# Fitting a minibinder to the strand edge of a phosphoesterase

The edge of a beta sheet poses a mixed chemical problem. Its backbone offers hydrogen bonds that need precise alignment, while the side chains around it range from greasy to charged. A binder has to cover the nonpolar ones without cutting the polar ones off from water or a partner. Here the target is a phosphoesterase from a Chloroflexota bacterium, and the design is an 89-residue minibinder.

Target sequence: MRIGLLTDTHLPNMIRDLDELGPEPTEFFSSVDLILHGGDLIYTRVLDWCEQFAPVLCATGNNDPYEDHRSKEVQTLEVEGWRIGMVHELGEHRPMEKVRAKFPTPMDIMIGGHTHQETLYEREGVVIMNTGSLTFPRHKELRLGGVGLLELTPGSLRAEVMPLGETTGRPNPCEALSLNITREG

Starting binder: MSERRRPLPQQRYEIRVPGERGFVATVVIVIFPRLGATEVPVLFILKDADGNQVLVLVVPFPASLSEEELRRLVREEAEEYARRYEARQ

Backbone model:
Amino acid sequence: MRIGLLTDTHLPNMIRDLDELGPEPTEFFSSVDLILHGGDLIYTRVLDWCEQFAPVLCATGNNDPYEDHRSKEVQTLEVEGWRIGMVHELGEHRPMEKVRAKFPTPMDIMIGGHTHQETLYEREGVVIMNTGSLTFPRHKELRLGGVGLLELTPGSLRAEVMPLGETTGRPNPCEALSLNITREG
Amino acid sequence: MSERRRPLPQQRYEIRVPGERGFVATVVIVIFPRLGATEVPVLFILKDADGNQVLVLVVPFPASLSEEELRRLVREEAEEYARRYEARQ
């Protein structure tokens, strides 16, 4: 199972749609089975764009004024036996007790947004992940940023945060991150 | 053919699953077929009688299944999830 991740798209702004970023987002999301959006859309048409490629679930962001059936403040799901929680503001720097309290049950993977800062590490048996903004990376330019990939089997997790191409002759500001975990089923 | 996974129109529908003790659940089903893919992802959202989302699963099914076969298996899977949820209440 391949899960594509994005967050903090903040559209419309200077561009209206993700298609205006070039072919790289379309090429990436054409390869995934599910899309998770970390919130701060802003318009729900961003989710319509995602649904061209795969089912999408969104964690409602603090700048998301519109209700949508694909969005919920806290998303929890199970994929290949991995428990995934997603909330727009994870607060991953806080004590782990407070981070875990964001979700109603224990999670194997916790996904956040809000900071526009790429993050991928393991903390106390939980994968903590933020893919940064696809459109407003940490340098806050309206350029290609990054996305995330979760590749899951019952016994394995591969996580990546990756830049999507270059930004107008400048290095993409997104930091490439990766993590691999194996487990007994 | 693996790199030509064109999305086809998605199929979204609901089924209502009666429980053994009168519990009724709604399962939202979203099927995302792709031309050239070997598997098709299916999203299951189980809602309780009050409409609260209580379980979300994404399960791949073989793309070689006919539409009729896929819908039958998806329904069986949805009914199993509803039964398991009822048994834990």
């Amino acid at each position: 199972m391949r899960i594509g991740l994005l967050t903090d798209t903040h559209l419309p702004n200077m561009i209206r749609d993700l298609d205006e970023l070039g072919p790289e987002p379309t090429e990436f999301f054409s390869s995934v089975d599910l899309i998770l959006h970390g919130g701060d859309l802003i318009y729900t048409r961003v989710l319509d764009w995602c649904e061209q490629f795969a089912p999408v679930l969104c964690a409602t962001g603090n700048n998301d004024p519109y209700e949508d059936h694909r969005s919920k403040e806290v998303q929890t799901l199970e994929v290949e036996g991995w428990r995934i929680g997603m909330v727009h503001e994870l607060g991953e720097h806080r004590p782990m007790e407070k981070v875990r309290a964001k979700f109603p049950t224990p999670m194997d993977i916790m996904i956040g947004g809000h900071t526009h800062q790429e993050t991928l590490y393991e903390r106390e048996g939980v994968v903590i992940m933020n893919t940064g903004s696809l459109t407003f990376p940490r340098h806050k330019e309206l350029r290609l940023g990054g996305v995330g990939l979760l590749e899951l089997t019952p016994g394995s997790l591969r996580a990546e945060v990756m830049p999507l191409g270059e930004t107008t002759g400048r290095p993409n500001p997104c930091e490439a991150l990766s993590l691999n975990i194996t487990r007994e089923g | 053919m693996s790199e030509r996974r064109r999305p086809l129109p998605q199929q979204r529908y609901e089924i209502r699953v009666p429980g053994e003790r009168g519990f009724v659940a709604t399962v939202v089903i979203v099927i995302f077929p792709r031309l050239g893919a070997t598997e098709v992802p299916v999203l299951f959202i189980l809602k309780d009688a009050d409409g609260n989302q209580v379980l979300v699963l994404v399960v791949p099914f073989p793309a070689s299944l006919s539409e009729e076969e896929l819908r039958r298996l998806v329904r069986e899977e949805a009914e199993e999830y509803a039964r398991r949820y009822e048994a834990r209440q």

Nothing here is measured in a lab: all structures and outcomes are computer predictions. Each variant is built on and compared with the current lead, the best design so far. Replacements are always in the binder.

## L43E

Binder L43, on the third strand, rests against target P55. Carrying L43E, the binder is predicted to interact with the target far more weakly than the starting design does.

No reliable pose emerges, so the glutamate's contacts are unknown. A likely cost is placing a charge against the nonpolar proline ring. Leucine stays.

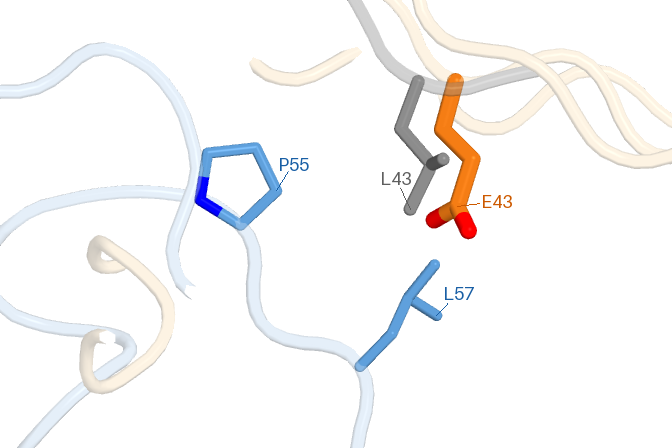
L43E laid onto the earlier pose, with the old side chain in gray, the new one in orange, and target P55 and L57 in blue. Each close-up shows one of several predicted models, with close polar atoms joined by dashes; the discussion ignores those that don't recur across predictions.

## R34S

From a binder loop, R34 hydrogen-bonds to the backbone of target S30, V32 and F53. In silico, R34S should lower affinity.

This variant cannot be placed with confidence either. Serine is probably too short to reach the backbone oxygens that arginine bridges, and R34 is kept.

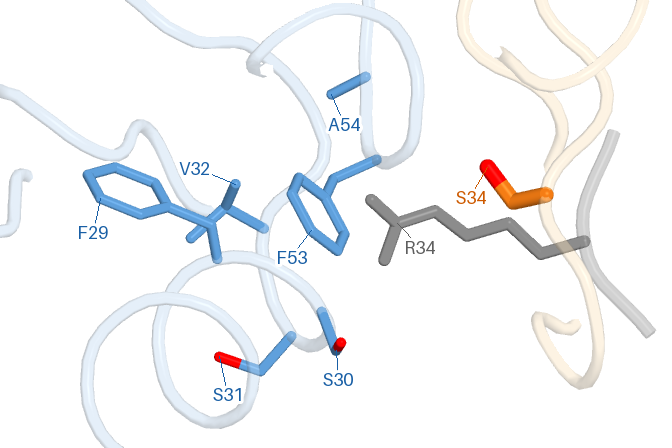
R34S with target F29, S30, S31, V32, F53 and A54.

## F32R

Binder F32, also in a loop, lies against target E51, A54 and P55. The F32R mutant is expected to bind about as well as the current lead.

The arginine hydrogen-bonds to the backbone of target V32 and forms a salt bridge with target D33. The pose shifts: among other changes, binder R12 pairs with target E51, while binder R34 loses its bond to target F53. Gains and losses seem to cancel, and F32 stays.

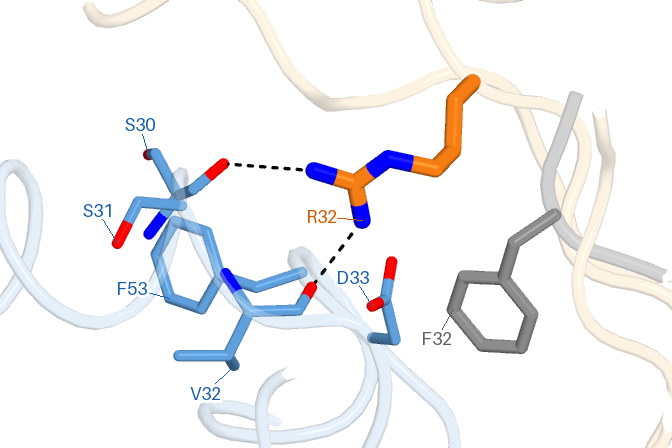
F32R, with the old binder laid onto the new pose, beside target S30, S31, V32, D33 and F53.

## V59K

V59 sits on the binder's fourth strand and makes no lasting contact with the target. With V59K, the binder is predicted to bind far more readily, and this variant becomes the current lead.

The lysine only grazes target M1. Elsewhere, however, binder L43 and V56 now meet target L57, and V56 gains a backbone hydrogen bond with target T76. The benefit may therefore come from a better-seated strand, though the contacts do not show how lysine brings that about.

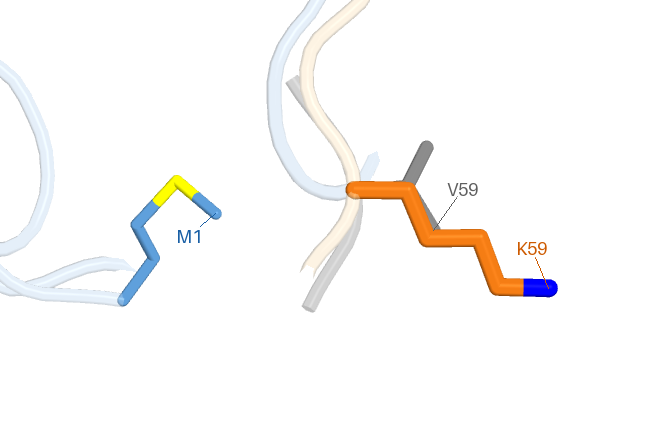
V59K beside target M1.

## P7T

P7, in the binder's N-terminal loop, leans on target Q52. The change to P7T leaves the modelled hold on the target much looser.

Threonine only brushes target Q52 and F53. Binder L43 also loses target L57, and binder V56 loses its backbone bond to target T76. Proline's rigid ring may hold the loop in a shape that supports the wider interface. P7 remains.

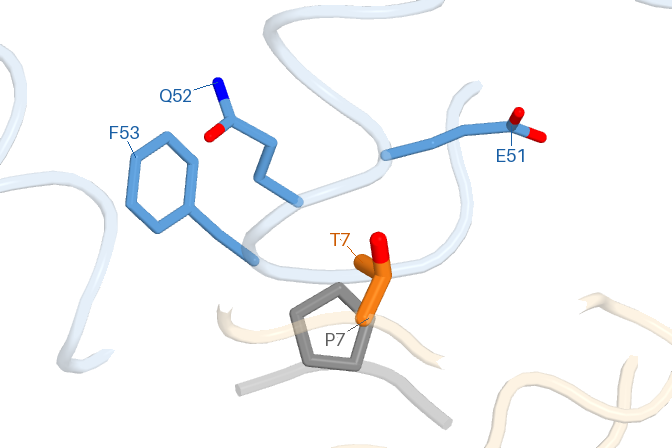
P7T with target E51, Q52 and F53.

## R4L

In the same loop, binder R4 lies against target T26. Carrying R4L, the binder forms a weaker predicted interaction than the current lead.

Leucine finds no steady partner, and binder L43 slips off target L57. In this lead, arginine's long reach may help position the loop, and it is retained.

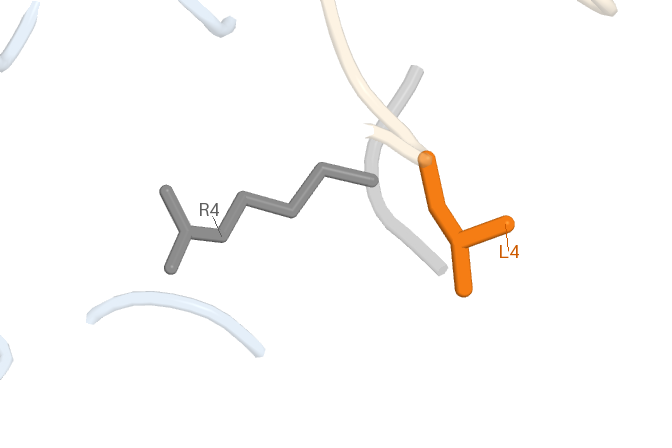
R4L, with the old binder laid onto the new pose and no target residue close enough to draw.

## R12N

R12, on the binder's first strand, makes only glancing contact with target H69. In silico, R12N should lower affinity sharply.

Asparagine has no stable contact, and the pose moves. Some new contacts form, but binder R4, P41 and L43 lose their packing against target T26, P55 and L57, respectively. Arginine's faint contact does not explain so large an effect, although its charge might help orient the binder. R12 stays.

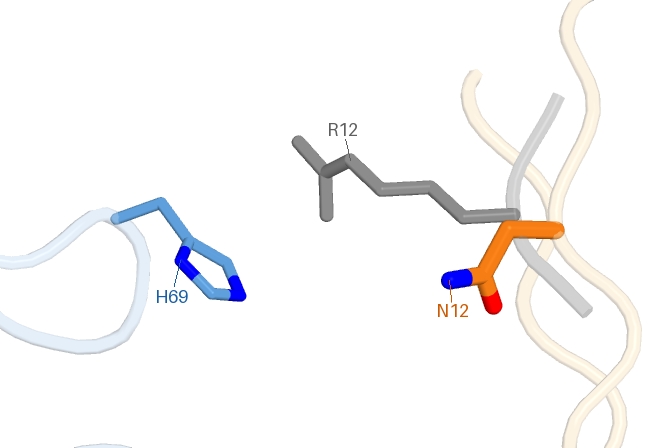
R12N near target H69.

## L55D

Binder L55, on the fourth strand, sits against target L77 and E78. The L55D mutant is predicted to bind more avidly than the current lead, and takes its place.

Aspartate hydrogen-bonds to target T76 and forms a salt bridge with target R83, polar partners that leucine's side chain cannot satisfy. Binder V58 also gains a backbone bond with target E78. Together these probably outweigh the loss of binder R4's packing against target T26.

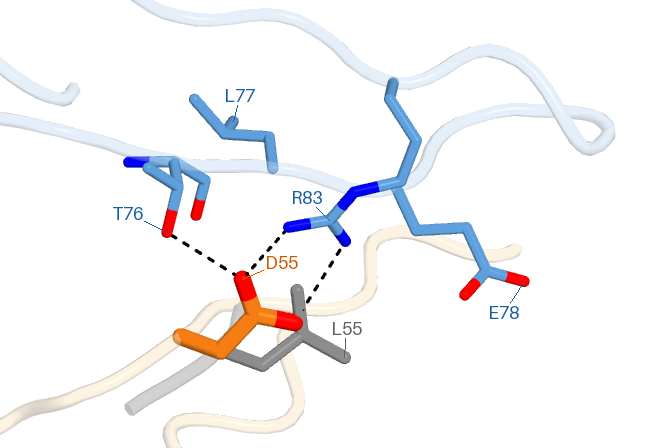
L55D with target T76, L77, E78 and R83.

## Q10Y

The current lead now carries V59K and L55D, and its loop residue Q10 just reaches target E51. With Q10Y, the binder is expected to bind much as before.

Tyrosine skims the same glutamate, so its larger ring apparently finds nothing more to cover. Q10 is kept.

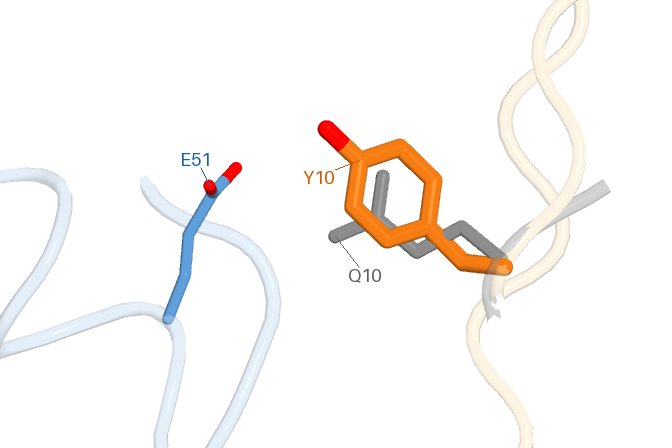
Q10Y beside target E51.

## R4T

In this lead, binder R4 only brushes target T26 and S30. The change to R4T makes the predicted hold neither tighter nor looser.

Threonine makes no lasting contact. Unlike in the R4L comparison, the arginine's packing is already gone, so there is probably little to lose. The lead is unchanged.

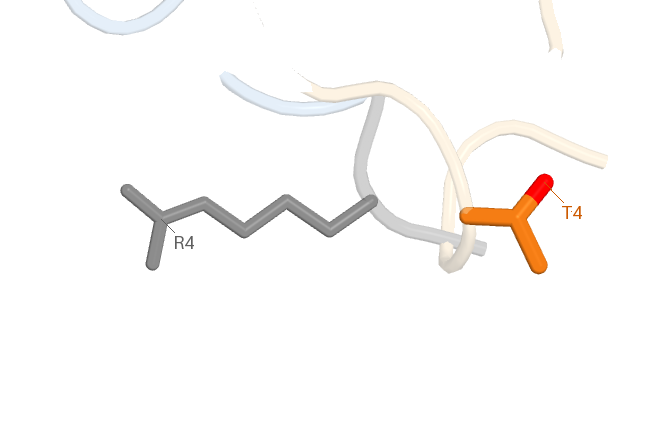
R4T, with the old binder laid onto the new pose and no target residue within drawing range.

## R84H

From the binder's helix, R84 forms a salt bridge with target E78. Carrying R84H, the binder roughly matches the current lead in computed interaction strength.

Histidine loses the bridge, but binder V56 picks up target L77, and binder R88 no longer sits near the like charge of target R83. These changes may offset one another. R84 stays.

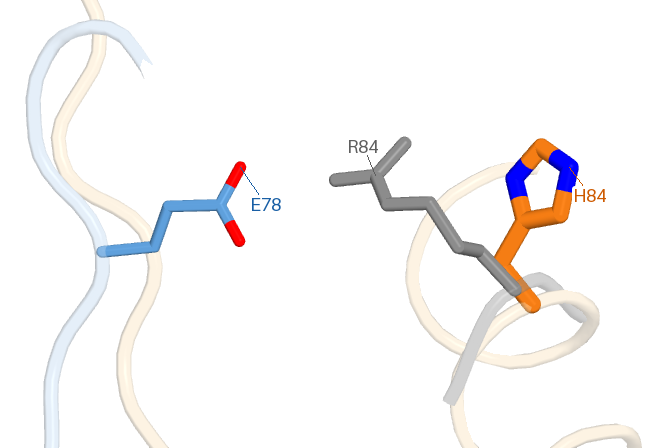
R84H with target E78.

## R4E

R4E reverses the charge of binder R4, still in light contact with target T26 and S30. In silico, it should not appreciably alter affinity.

Glutamate has no steady partner either, which supports the idea that this position contributes little in the current lead. The replacement is not adopted.

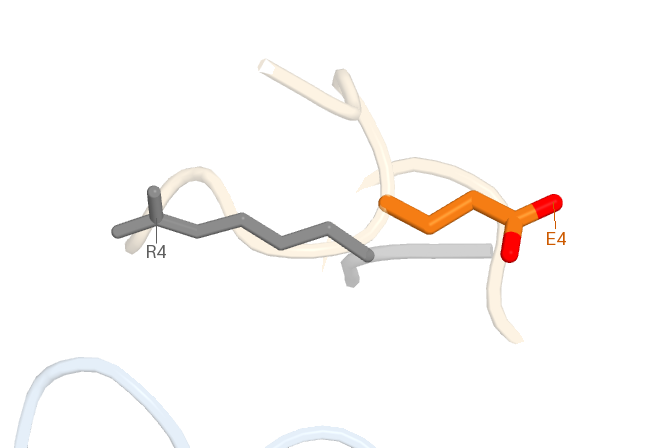
R4E, with the old binder laid onto the new pose and no target residue near enough to show.

## Q53E

Binder loop residue Q53 rests against target K72, makes a backbone hydrogen bond to it, and also hydrogen-bonds to target Q75. The Q53E mutant is predicted to bind much as the current lead does.

Of those contacts, only the backbone bond survives, and binder R34 loses a salt bridge with target D33. General attraction between glutamate and the nearby lysine might compensate. Q53 remains.

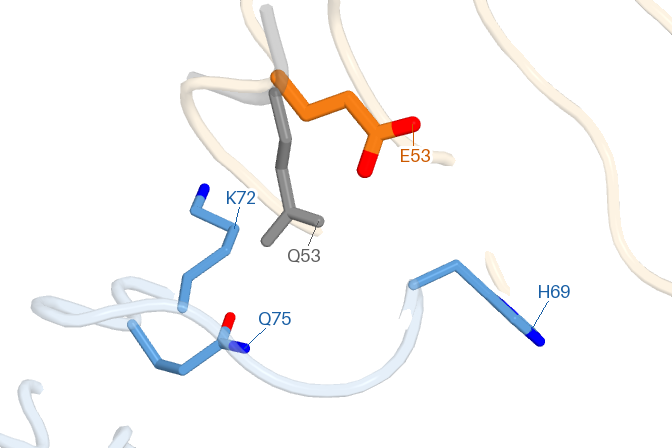
Q53E with target H69, K72 and Q75.

## P60L

P60, on the binder's fourth strand, touches target M1. With P60L, the binder is expected to bind more readily, making this variant the current lead.

Leucine keeps that contact and extends to target D33. In the N-terminal loop, binder R5 meets target Q52, while binder L8 settles against target F53 and forms a backbone bond with target E51. Leucine's longer reach may help, as may freeing the strand from proline's backbone constraint.

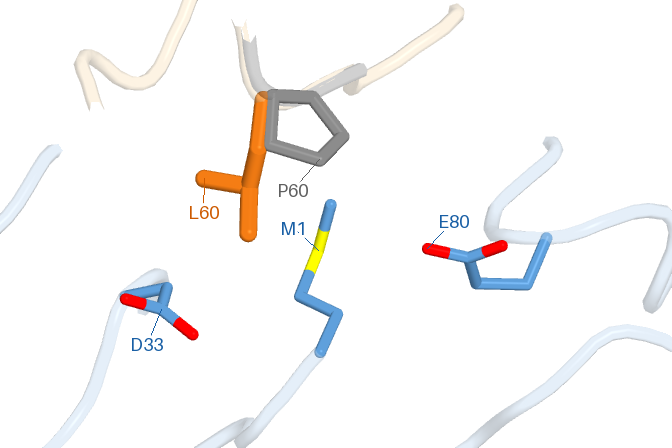
P60L with target M1, D33 and E80.

## L57N

The binder's own L57, on the fourth strand, lies along target E78. The change to L57N leaves the modelled hold about the same.

Asparagine only grazes that glutamate, and binder L8 loses several contacts. Meanwhile binder F32 reaches target E51 and binder R88 meets target R83, perhaps making up the difference. Leucine is retained.

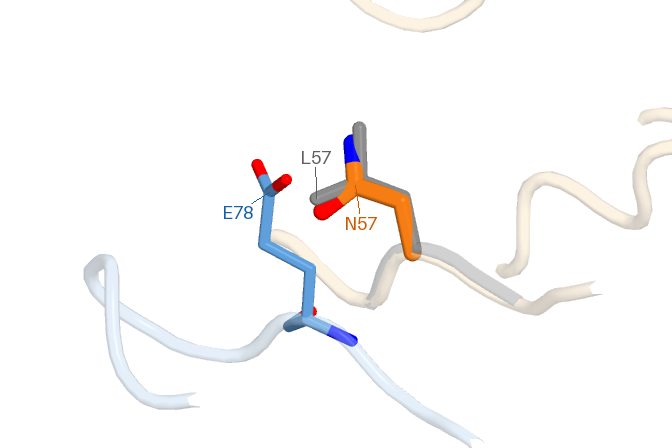
Binder L57N beside target E78.

## L43F

Binder L43 still rests against target P55. Carrying L43F, the binder forms a predicted interaction on a par with that of the current lead.

Phenylalanine covers target L34, P55 and L57, while the binder's N-terminal loop trades contacts at R5 and L8 for others at P7 and Q10. Taken with L43E, this suggests that nonpolar character matters more here than extra bulk. L43 stays.

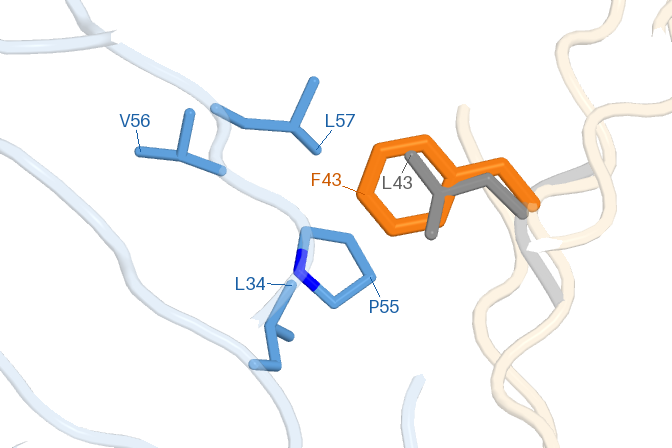
L43F with target L34, P55, V56 and L57.

## What this target wants from a binder

The best design of the series carries L55D, V59K and P60L, and its predicted binding is far better than that of the start.

Final binder: MSERRRPLPQQRYEIRVPGERGFVATVVIVIFPRLGATEVPVLFILKDADGNQVDVLVKLFPASLSEEELRRLVREEAEEYARRYEARQ

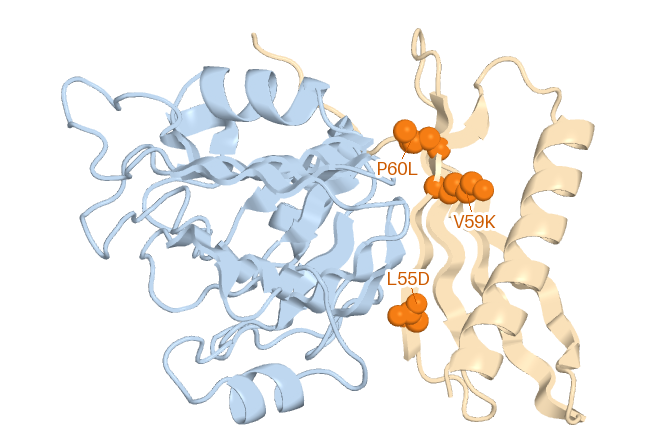
The final complex, with the target in pale blue, the binder in pale orange, and the L55D, V59K and P60L side chains as orange spheres.

The predictions favor a fourth strand that pairs with the target's backbone at T76 and E78, through binder V56 and V58. The same valines cover nonpolar target residues M1, L34, L57 and V79. Around them, the preferred binder side chains are aspartate at 55, for target T76 and R83, and leucine at 60, over target M1 and D33. Lysine at 59 is strongly favored over valine, apparently for indirect reasons.

Beyond that strand, the predictions favor a nonpolar residue at binder position 43, against target P55, and arginine at 34, reaching the target loop around V32 and D33. Binder R5 and L8 add contacts with the target helix around Q52. Binder positions 10, 32, 53, 57 and 84 tolerate the replacements tried, as does position 4 once its packing is lost.

The changes to avoid, by these predictions, are an acidic residue at binder position 43, a short polar side chain at 12 or 34, threonine in place of P7, and leucine at 4 while that arginine still rests against the target.